# Changing a nanobody against a Haliotis ependymin-related protein

The target, mammalian ependymin-related protein 1-like from Haliotis: MNTEILKNVILASPSSLPLAVVLYYPRALAQLRTAKNCCFPKQWEGFQGGLGGVNAGGQGQAVQIVTKIAFDAVGRRVFTYTNSTTAAGMSSTKLIQDFNTNTMYVIDVLKRICQKTKPTALFNNGCVPDDAKQVFDMTIGAGSETLQAKIYTMRLQQASSLLNITLSVTEKQCVPVGETMVGSVNNVKMVMSMQYFDITLGIKDPSVFTPPAFCKQTGDLRTQNQKLTKGKFRTRALNMQQGLPKAEIPS

The starting nanobody: QVQLQESGGGLVQPGGSLRLSCAASGSIAGFNVVGWYRQAPGKQREQVATIILGILTFYADSVKGRFTISRDNAKNTVYLQMNSLKPEDTAVYYCNANGFTSVFGFSESWGQGTQVTVSS

A model of the two together, with the target as the first chain:
């Protein structure tokens, strides 16, 4: 094999090869930039809370919402504990989703009702959607207390619904900071302004992914009946825990 | 995608009652806006009754006091109790569920509809 021919091909090709590499490489870089906006941390706990209003047929109501969140993309599990408050009343719901077993527990905390079912959507890794537009970079705070943030907007449109969403995340780690939602869902007009706070990285309390004892699995009715028979003493302990609204308060 | 299936429609005399049911293939507790809509021949689809965040209920003026929406999360079902039915209530009734989370997307489901006919 003639090494001089190979040298001439390599030298003659460097200009063509760098051009081909540059053309391919910029497309690969553009695909990396356009294929994925930043993603939330793989594991985090924290709270989302805020105020909003809904209006249906000219009847407006204010809503307060606080959600405790544990997001575990490594374990493919999501926990939410949402308290919603209006002048008409309050609801308190836990959702425990395990995408490895394709199960979801829907828990009405106040009524102590639990349903085991399947998740309604595929697991979402918690990324800013690819079609979201980054519209601003901003600094929150001043002086020695500053936080760099990115602001994304997105428009969700369906046949009967239109939502304009603004999401702010931290620049480096893509930690959610704030979110607004304005529009309509099938003639229900809404505005929501939500904040994310007390975010910690990792899963500090994995017990949130275990359903409460009264949340019997559908396939284990005999074990459920045995626990209920013994549960008169456990029910008093559970009532003490459930009588405290600490789950709705950031801890 | 959650699938919705209505039942309980039929023929009823004026002043009668019907109870519509909407069974969901997934949990309805994950939906923020759930309700009943109707469409009479030659008219646009209109809202009848809606539950928002599982707390707030809304009724169209034409049905207030006669219709009651409810949701049974344990049975994964939404109900519309229709009392004191009038010929003007004749329509196809649709169940609708809308779930949305900020960056995680939006889900909307409609049922196939159930006919309600109110006549002598």
């Amino acid at each position: 094999m003639n090494t001089e021919i190979l040298k001439n091909v390599i030298l003659a090709s460097p200009s063509s090869l760098p051009l081909a590499v540059v053309l391919y490489y910029p497309r690969a870089l553009a695909q990396l930039r356009t294929a994925k906006n930043c993603c939330f941390p793989k594991q985090w706990e924290g709270f989302q809370g805020g105020l909003g209003g809904v209006n249906a047929g000219g009847q407006g109501q204010a809503v307060q919402i606080v959600t405790k969140i544990a997001f575990d993309a490594v374990g493919r599990r999501v926990f939410t504990y949402t308290n919603s408050t209006t002048a008409a009343g309050m609801s308190s719901t836990k959702l425990i989703q395990d995408f490895n077993t394709n199960t979801m527990y829907v828990i009405d905390v106040l009524k102590r009702i639990c349903q085991k079912t399947k998740p309604t959507a595929l697991f979402n890794n918690g990324c800013v959607p690819d079609d979201a537009k980054q519209v601003f970079d901003m600094t929150i705070g001043a002086g020695s207390e500053t936080l760099q943030a990115k602001i994304y907007t997105m428009r969700l449109q369906q046949a009967s619904s239109l939502l304009n969403i603004t999401l702010s995340v931290t620049e480096k780690q893509c930690v959610p900071v704030g979110e607004t939602m304005v529009g309509s869902v099938n003639n229900v007009k809404m505005v929501m302004s939500m904040q994310y706070f007390d975010i910690t990285l990792g899963i500090k309390d994995p017990s949130v992914f275990t359903p409460p004892a009264f949340c019997k699995q559908t396939g284990d009715l005999r074990t459920q009946n045995q626990k209920l028979t013994k549960g008169k003493f456990r029910t008093r302990a559970l009532n003490m825990q459930q009588g405290l609204p600490k789950a709705e308060i950031p801890s | 995608q959650v699938q919705l299936q209505e039942s309980g429609g039929g023929l009823v005399q004026p002043g009668g009652s019907l109870r519509l049911s909407c069974a969901a293939s997934g949990s309805i507790a994950g939906f923020n806006v759930v309700g009943w809509y109707r469409q009479a021949p030659g008219k646009q689809r209109e809202q009848v009754a809606t539950i928002i965040l599982g707390i707030l209920t809304f009724y169209a003026d034409s049905v207030k006091g006669r219709f009651t929406i409810s949701r049974d999360n344990a049975k994964n079902t939404v109900y519309l109790q229709m009392n004191s039915l009038k010929p003007e209530d004749t329509a196809v009734y649709y169940c609708n569920a809308n779930g949305f989370t900020s960056v995680f997307g939006f889900s909307e489901s409609w049922g196939q509809g159930t006919q309600v006919t109110v006549s002598s």

The site lies mostly on target strands and loops. Binder CDR1 rests on target Val106, CDR2 covers target Val54, Thr86 and Val188, and CDR3 reaches a nonpolar surface including target Phe40, Leu167, Met181, Val185 and Met190. Target Asn186 offers hydrogen bonds alongside.

All structures and shifts in binding described here come from computation, with no measurement to confirm them. Numbering is sequential along each chain and follows no antibody scheme. Each mutant is made from, and compared with, the best design so far, called the incumbent.

## 1. Positions 53, 104 and 106

Q: What happens with isoleucine in place of Leu53 and serine in place of both Phe104 and Phe106?

A: Predicted binding is greatly reduced. In the incumbent, Leu53 meets target Val63 and Ile65, Phe104 meets target Asn124, and Phe106 covers target Leu163 and Val185. The mutant cannot be placed reliably, perhaps because small, polar serines cannot replace the rings' nonpolar surface.

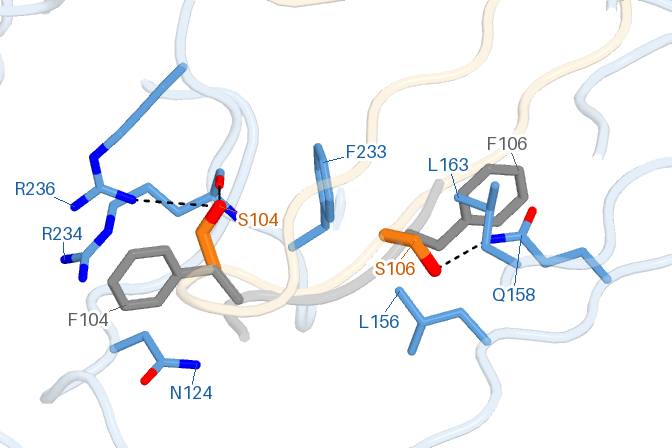
Serine in place of Phe104 and Phe106, with old side chains gray, new ones orange, and target residues, including Asn124, Gln158 and Leu163, blue. Throughout, dashed lines are the polar contacts of just the one model drawn; the text counts only contacts that most of the models share.

## 2. Positions 52 and 98

Q: How about threonine in place of Ile52 and arginine in place of Asn98?

A: Predicted affinity falls sharply, and no dependable pose emerges. Binder Ile52 lies against target Val54 and Val188, and binder Asn98 against target Val185. A hydroxyl and a bulky charge probably suit these valines poorly.

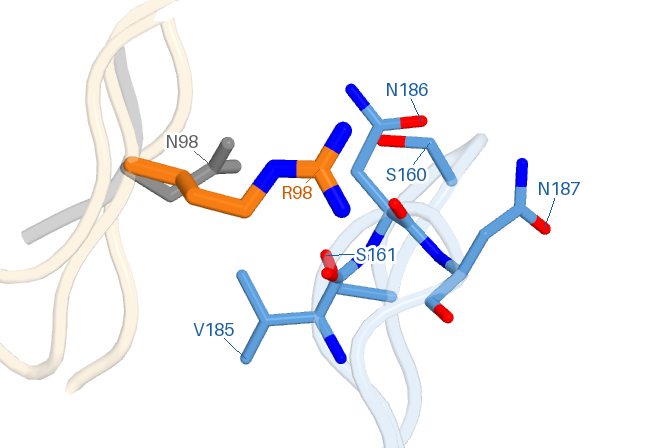
Arginine in place of Asn98, overlaid on the earlier pose, with target Val185 and Asn186.

## 3. Positions 52 and 56

Q: What follows from aspartate in place of Ile52 and asparagine in place of Leu56?

A: The mutant is far less likely to bind, by the model, and its placement is uncertain. Aspartate would bring an unpaired charge to target Val54 and Val188, a plausible penalty. Asparagine may also forfeit leucine's packing against target Gln61 and Thr86.

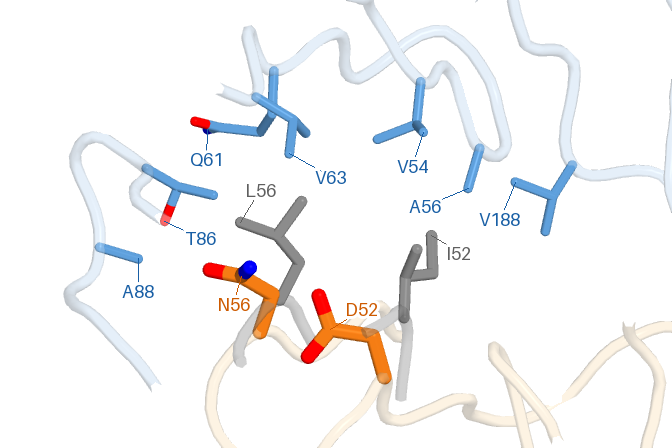
Aspartate in place of Ile52 and asparagine in place of Leu56, overlaid on the earlier pose, with target Val54, Thr86 and Val188.

## 4. Positions 56 and 103

Q: What of histidine in place of Leu56 and threonine in place of Val103?

A: Predicted binding is reduced. Histidine keeps target Thr86 but loses Gln61. Where valine sits against target Phe40 and Leu167, threonine only grazes Asn124. The two are similar in size, which suggests that polarity is unwelcome here.

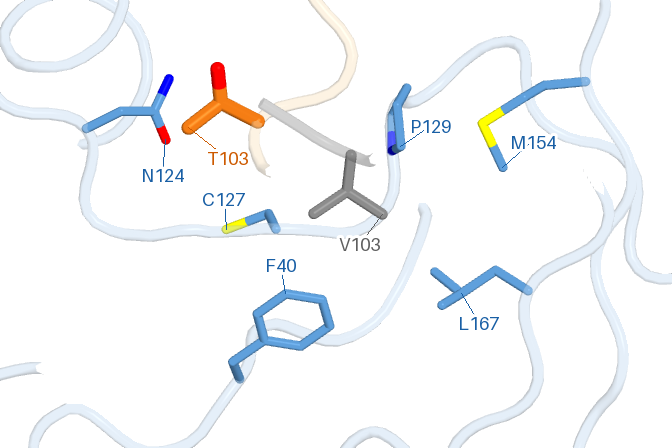
Threonine in place of Val103, with target Phe40, Asn124 and Leu167.

## 5. Positions 27, 52 and 56

Q: What happens with isoleucine in place of Ser27, tyrosine in place of Ile52 and methionine in place of Leu56?

A: Predicted affinity falls. Tyrosine retains target Val54 and Val188 and adds Ala56, but the new isoleucine only brushes target Val106, and methionine hardly reaches target Gln61. The binder shifts, and looser packing at 27 and 56 may outweigh the gains.

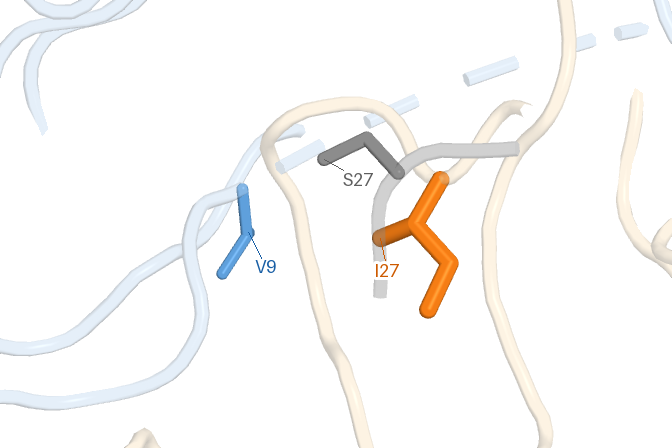
Isoleucine in place of Ser27, with the old binder overlaid on the new pose and target Val9 drawn.

## 6. Positions 52, 55 and 106

Q: How about arginine in place of Ile52, phenylalanine in place of Ile55 and leucine in place of Phe106?

A: These changes are predicted to weaken binding greatly. With no trustworthy pose, the reasons are guesses: arginine would put a charge against target valines, and phenylalanine might crowd target Ser84, Gly89 and Met90. Leucine's part cannot be separated.

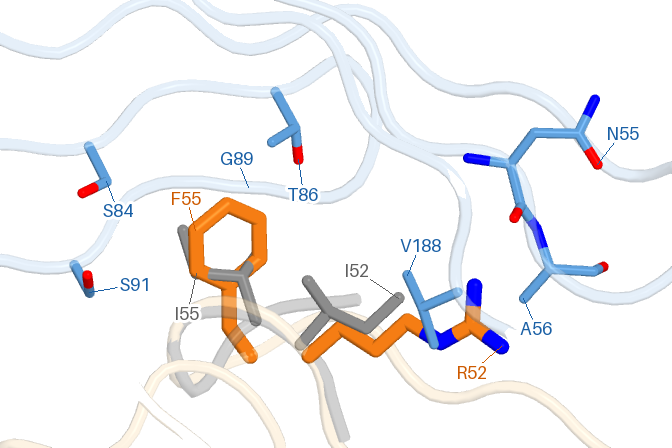
Arginine in place of Ile52 and phenylalanine in place of Ile55, overlaid on the earlier pose, with target Ser84, Gly89 and Val188.

## 7. Positions 52, 58 and 100

Q: What comes of phenylalanine in place of Ile52, asparagine in place of Phe58 and valine in place of Phe100?

A: Predicted binding is essentially unchanged, so the incumbent stays. In a shifted pose, the ring at 52 adds target Val63 and Met190, while asparagine hydrogen-bonds to the backbone of target Gly57. Valine keeps target Met181 and Val185 but loses Leu163 and Met190. Gains and losses may cancel.

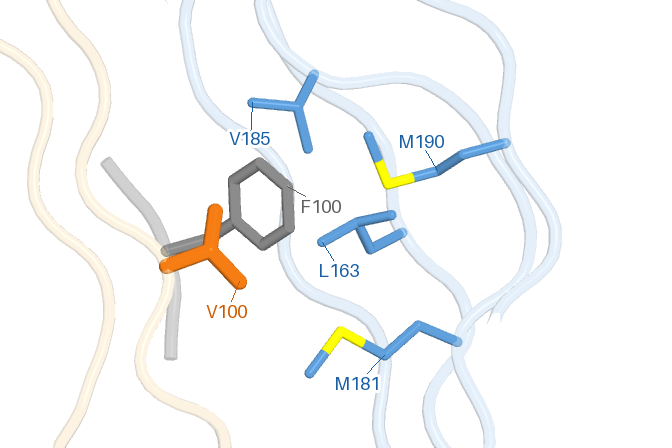
Valine in place of Phe100, with target Leu163, Met181, Val185 and Met190.

## 8. Positions 55, 98 and 104

Q: What about aspartate in place of Ile55, arginine in place of Asn98 and leucine in place of Phe104?

A: Predicted affinity falls steeply, leaving no reliable pose. Charges would replace neutral packing against target Met90 and Val185, and the ring beside target Asn124 disappears. Both mutants with arginine at 98 fare badly, though neither isolates it.

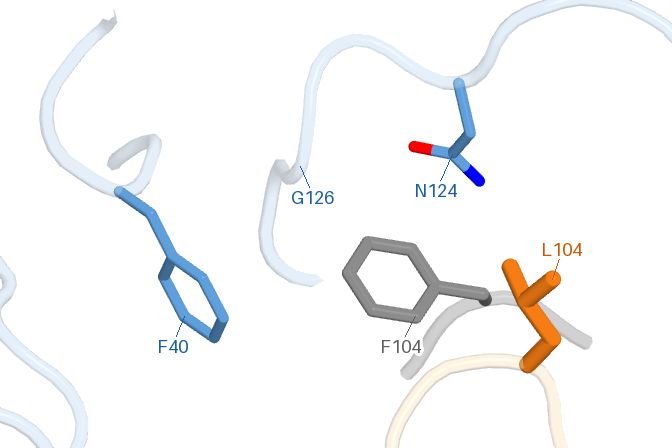
Leucine in place of Phe104, overlaid on the earlier pose, with target Phe40, Asn124 and Gly126.

## 9. Positions 29, 106 and 108

Q: What happens with leucine in place of both Ala29 and Phe106, and aspartate in place of Glu108?

A: Predicted binding is improved, and this mutant becomes the incumbent. As the pose shifts, binder Leu29 extends beyond target Val106 to target Asp108 and Gln115. The new aspartate keeps the hydrogen bond to target Ser160 and adds packing against Ala159. Binder Leu106 makes only glancing contacts, so it may simply be tolerated.

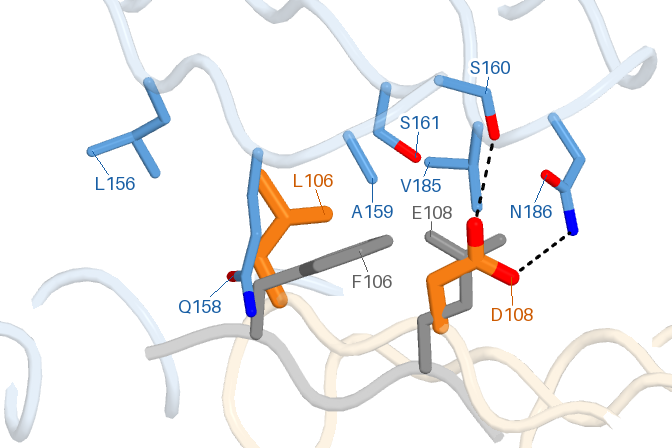
Leucine in place of Phe106 and aspartate in place of Glu108, with the old binder overlaid on the new pose beside target Ala159, Ser160 and Val185.

## 10. Positions 29 and 100

Q: How about tyrosine in place of Leu29 and isoleucine in place of Phe100?

A: By the model, the mutant is less likely to bind. Tyrosine hydrogen-bonds to target Asp108, and isoleucine adds target Met181. However, the binder moves, and its positions 27, 29 and 76 lose contacts with target Gln115, which may matter more.

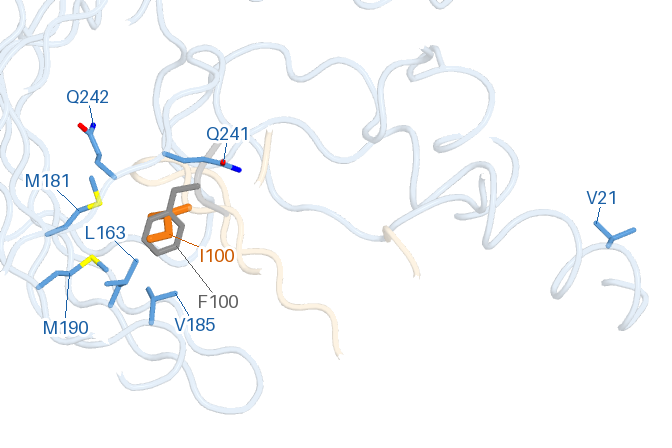
Isoleucine in place of Phe100, with target Met181, Val185 and Met190.

## 11. Positions 29, 55 and 100

Q: What follows from glycine in place of Leu29, valine in place of Ile55 and isoleucine in place of Phe100?

A: Predicted binding is greatly reduced. Glycine gives up target Val106, Asp108 and Gln115, valine merely skims target Thr86 and Met90, and isoleucine trades target Val185 and Met190 for Leu163. Shrinking side chains in every CDR probably loosens the whole fit.

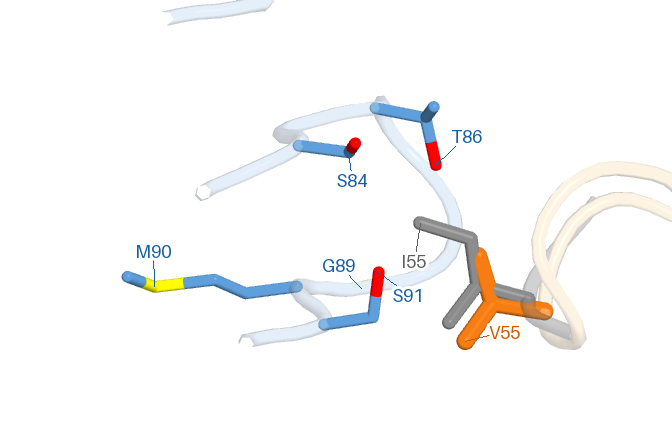
Valine in place of Ile55, with target Thr86, Met90 and Ser91.

## 12. Positions 27 and 100

Q: What does aspartate in place of both Ser27 and Phe100 do?

A: It is predicted to weaken binding. Binder Asp27 stays against target Val106 and Gln115 but lacks serine's hydrogen bond to the latter. Binder Asp100 leaves target Val185 and Met190 and hydrogen-bonds to Thr120 in a shifted pose, consistent with a charge avoiding a nonpolar patch.

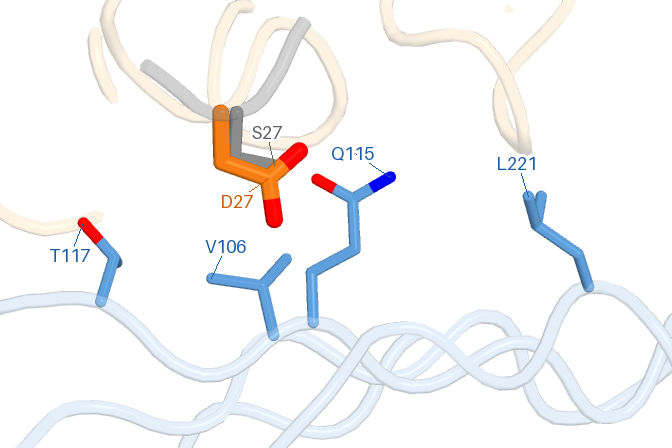
Aspartate in place of Ser27, with target Val106 and Gln115.

## 13. Positions 99 and 103

Q: What of leucine in place of Gly99 and phenylalanine in place of Val103?

A: Predicted affinity rises, and both changes are carried forward. The incumbent's valine scarcely reaches target Met104 and Thr120. In the new pose, phenylalanine settles against target Phe40 and Trp44, and its backbone hydrogen-bonds to target Asn124. Aromatic packing is a likely contributor, though binder Leu99, which like glycine has no lasting target contact, could help by restraining the loop.

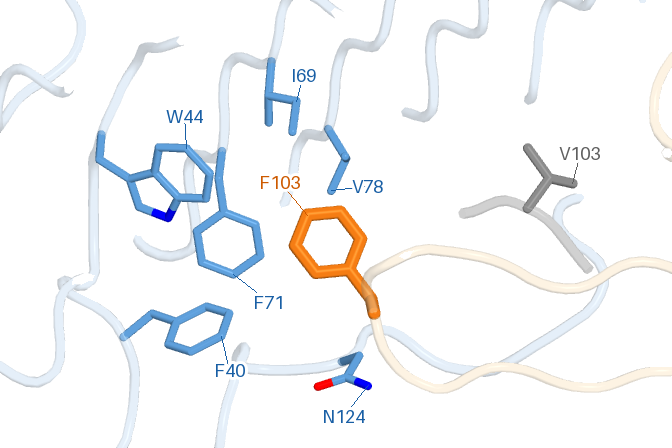
Phenylalanine in place of Val103, with the old binder overlaid on the new pose beside target Phe40, Trp44 and Asn124.

## 14. Positions 29, 103 and 106

Q: What happens with alanine in place of Leu29, valine in place of Phe103 and phenylalanine in place of Leu106?

A: Predicted binding is reduced by restoring these starting residues. Alanine only grazes target Val106 and Gln115, valine loses target Trp44 and just brushes Phe40, and phenylalanine loses target Leu156. This supports, without proving, the value of bulk at 29 and 103.

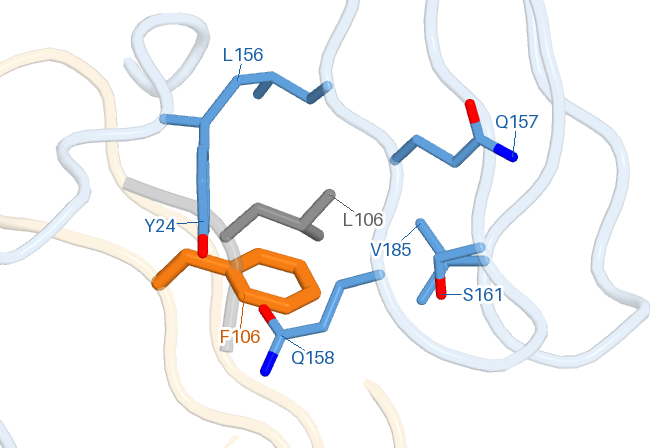
Phenylalanine in place of Leu106, with target Leu156, Gln158 and Ser161.

## 15. Positions 100 and 107

Q: How about valine in place of Phe100 and threonine in place of Ser107?

A: The mutant is more likely to bind, by the model, and becomes the incumbent. Valine keeps target Val185 and Met190 and adds Met181, while threonine, like serine, only skims target Gln158. The pose shifts: binder Phe103 gains target Tyr196 and a backbone hydrogen bond to target Glu179, and binder Asp108 hydrogen-bonds to target Asn186. Either change may help CDR3 seat better.

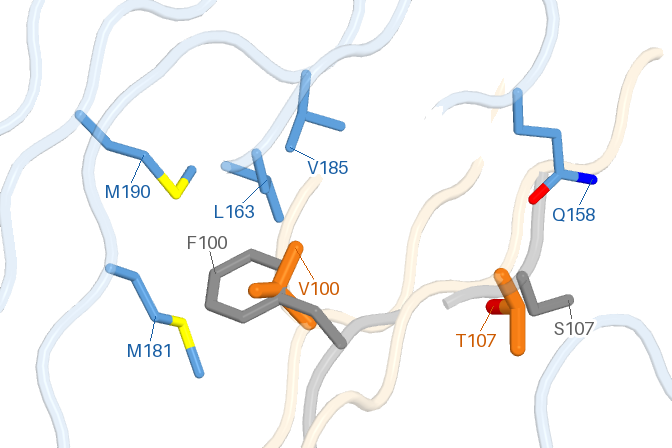
Valine in place of Phe100 and threonine in place of Ser107, with target Gln158, Met181, Val185 and Met190.

## The resulting design

Mutant 15 is the best overall, with predicted binding greatly improved over the start: QVQLQESGGGLVQPGGSLRLSCAASGSILGFNVVGWYRQAPGKQREQVATIILGILTFYADSVKGRFTISRDNAKNTVYLQMNSLKPEDTAVYYCNANLVTSFFGLTDSWGQGTQVTVSS

It carries the new residues Leu29, Leu99, Val100, Phe103, Leu106, Thr107 and Asp108, and its interface is modelled with confidence.

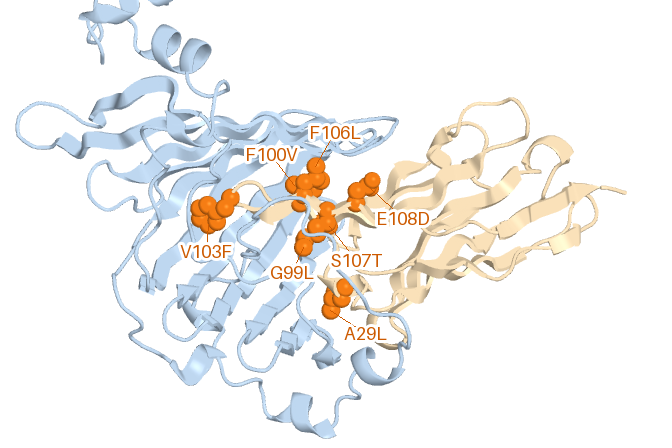
The whole final complex, with the target pale blue, the binder pale orange and side chains that differ from the start as orange spheres.

## What this target wants

The predictions favor nonpolar packing edged with hydrogen bonds, although every mutant combines changes, so single-position preferences are inferences.

In binder CDR3, they favor a ring at 103 against target Phe40, Leu167 and Tyr196, and a retained ring at 104 against target Met154 and Ile165. A compact valine at 100 suits target Met181, Val185 and Met190, though mutants with isoleucine there lose ground. Leucine suffices at 106.

Elsewhere, they favor leucine at 29 against target Val106, serine at 27 bonded to target Gln115, and hydrophobic residues at 52, 55 and 56 over target Val54, Val188, Thr86 and Met90. Binder Tyr37, Asn96 and Asp108 supply hydrogen bonds to the target's Asn186–Asn187 loop.

The predictions disfavor combinations that put charge at binder positions 52, 55, 98 or 100, introduce small polar residues at 103, 104 or 106, or cut back the leucine at 29.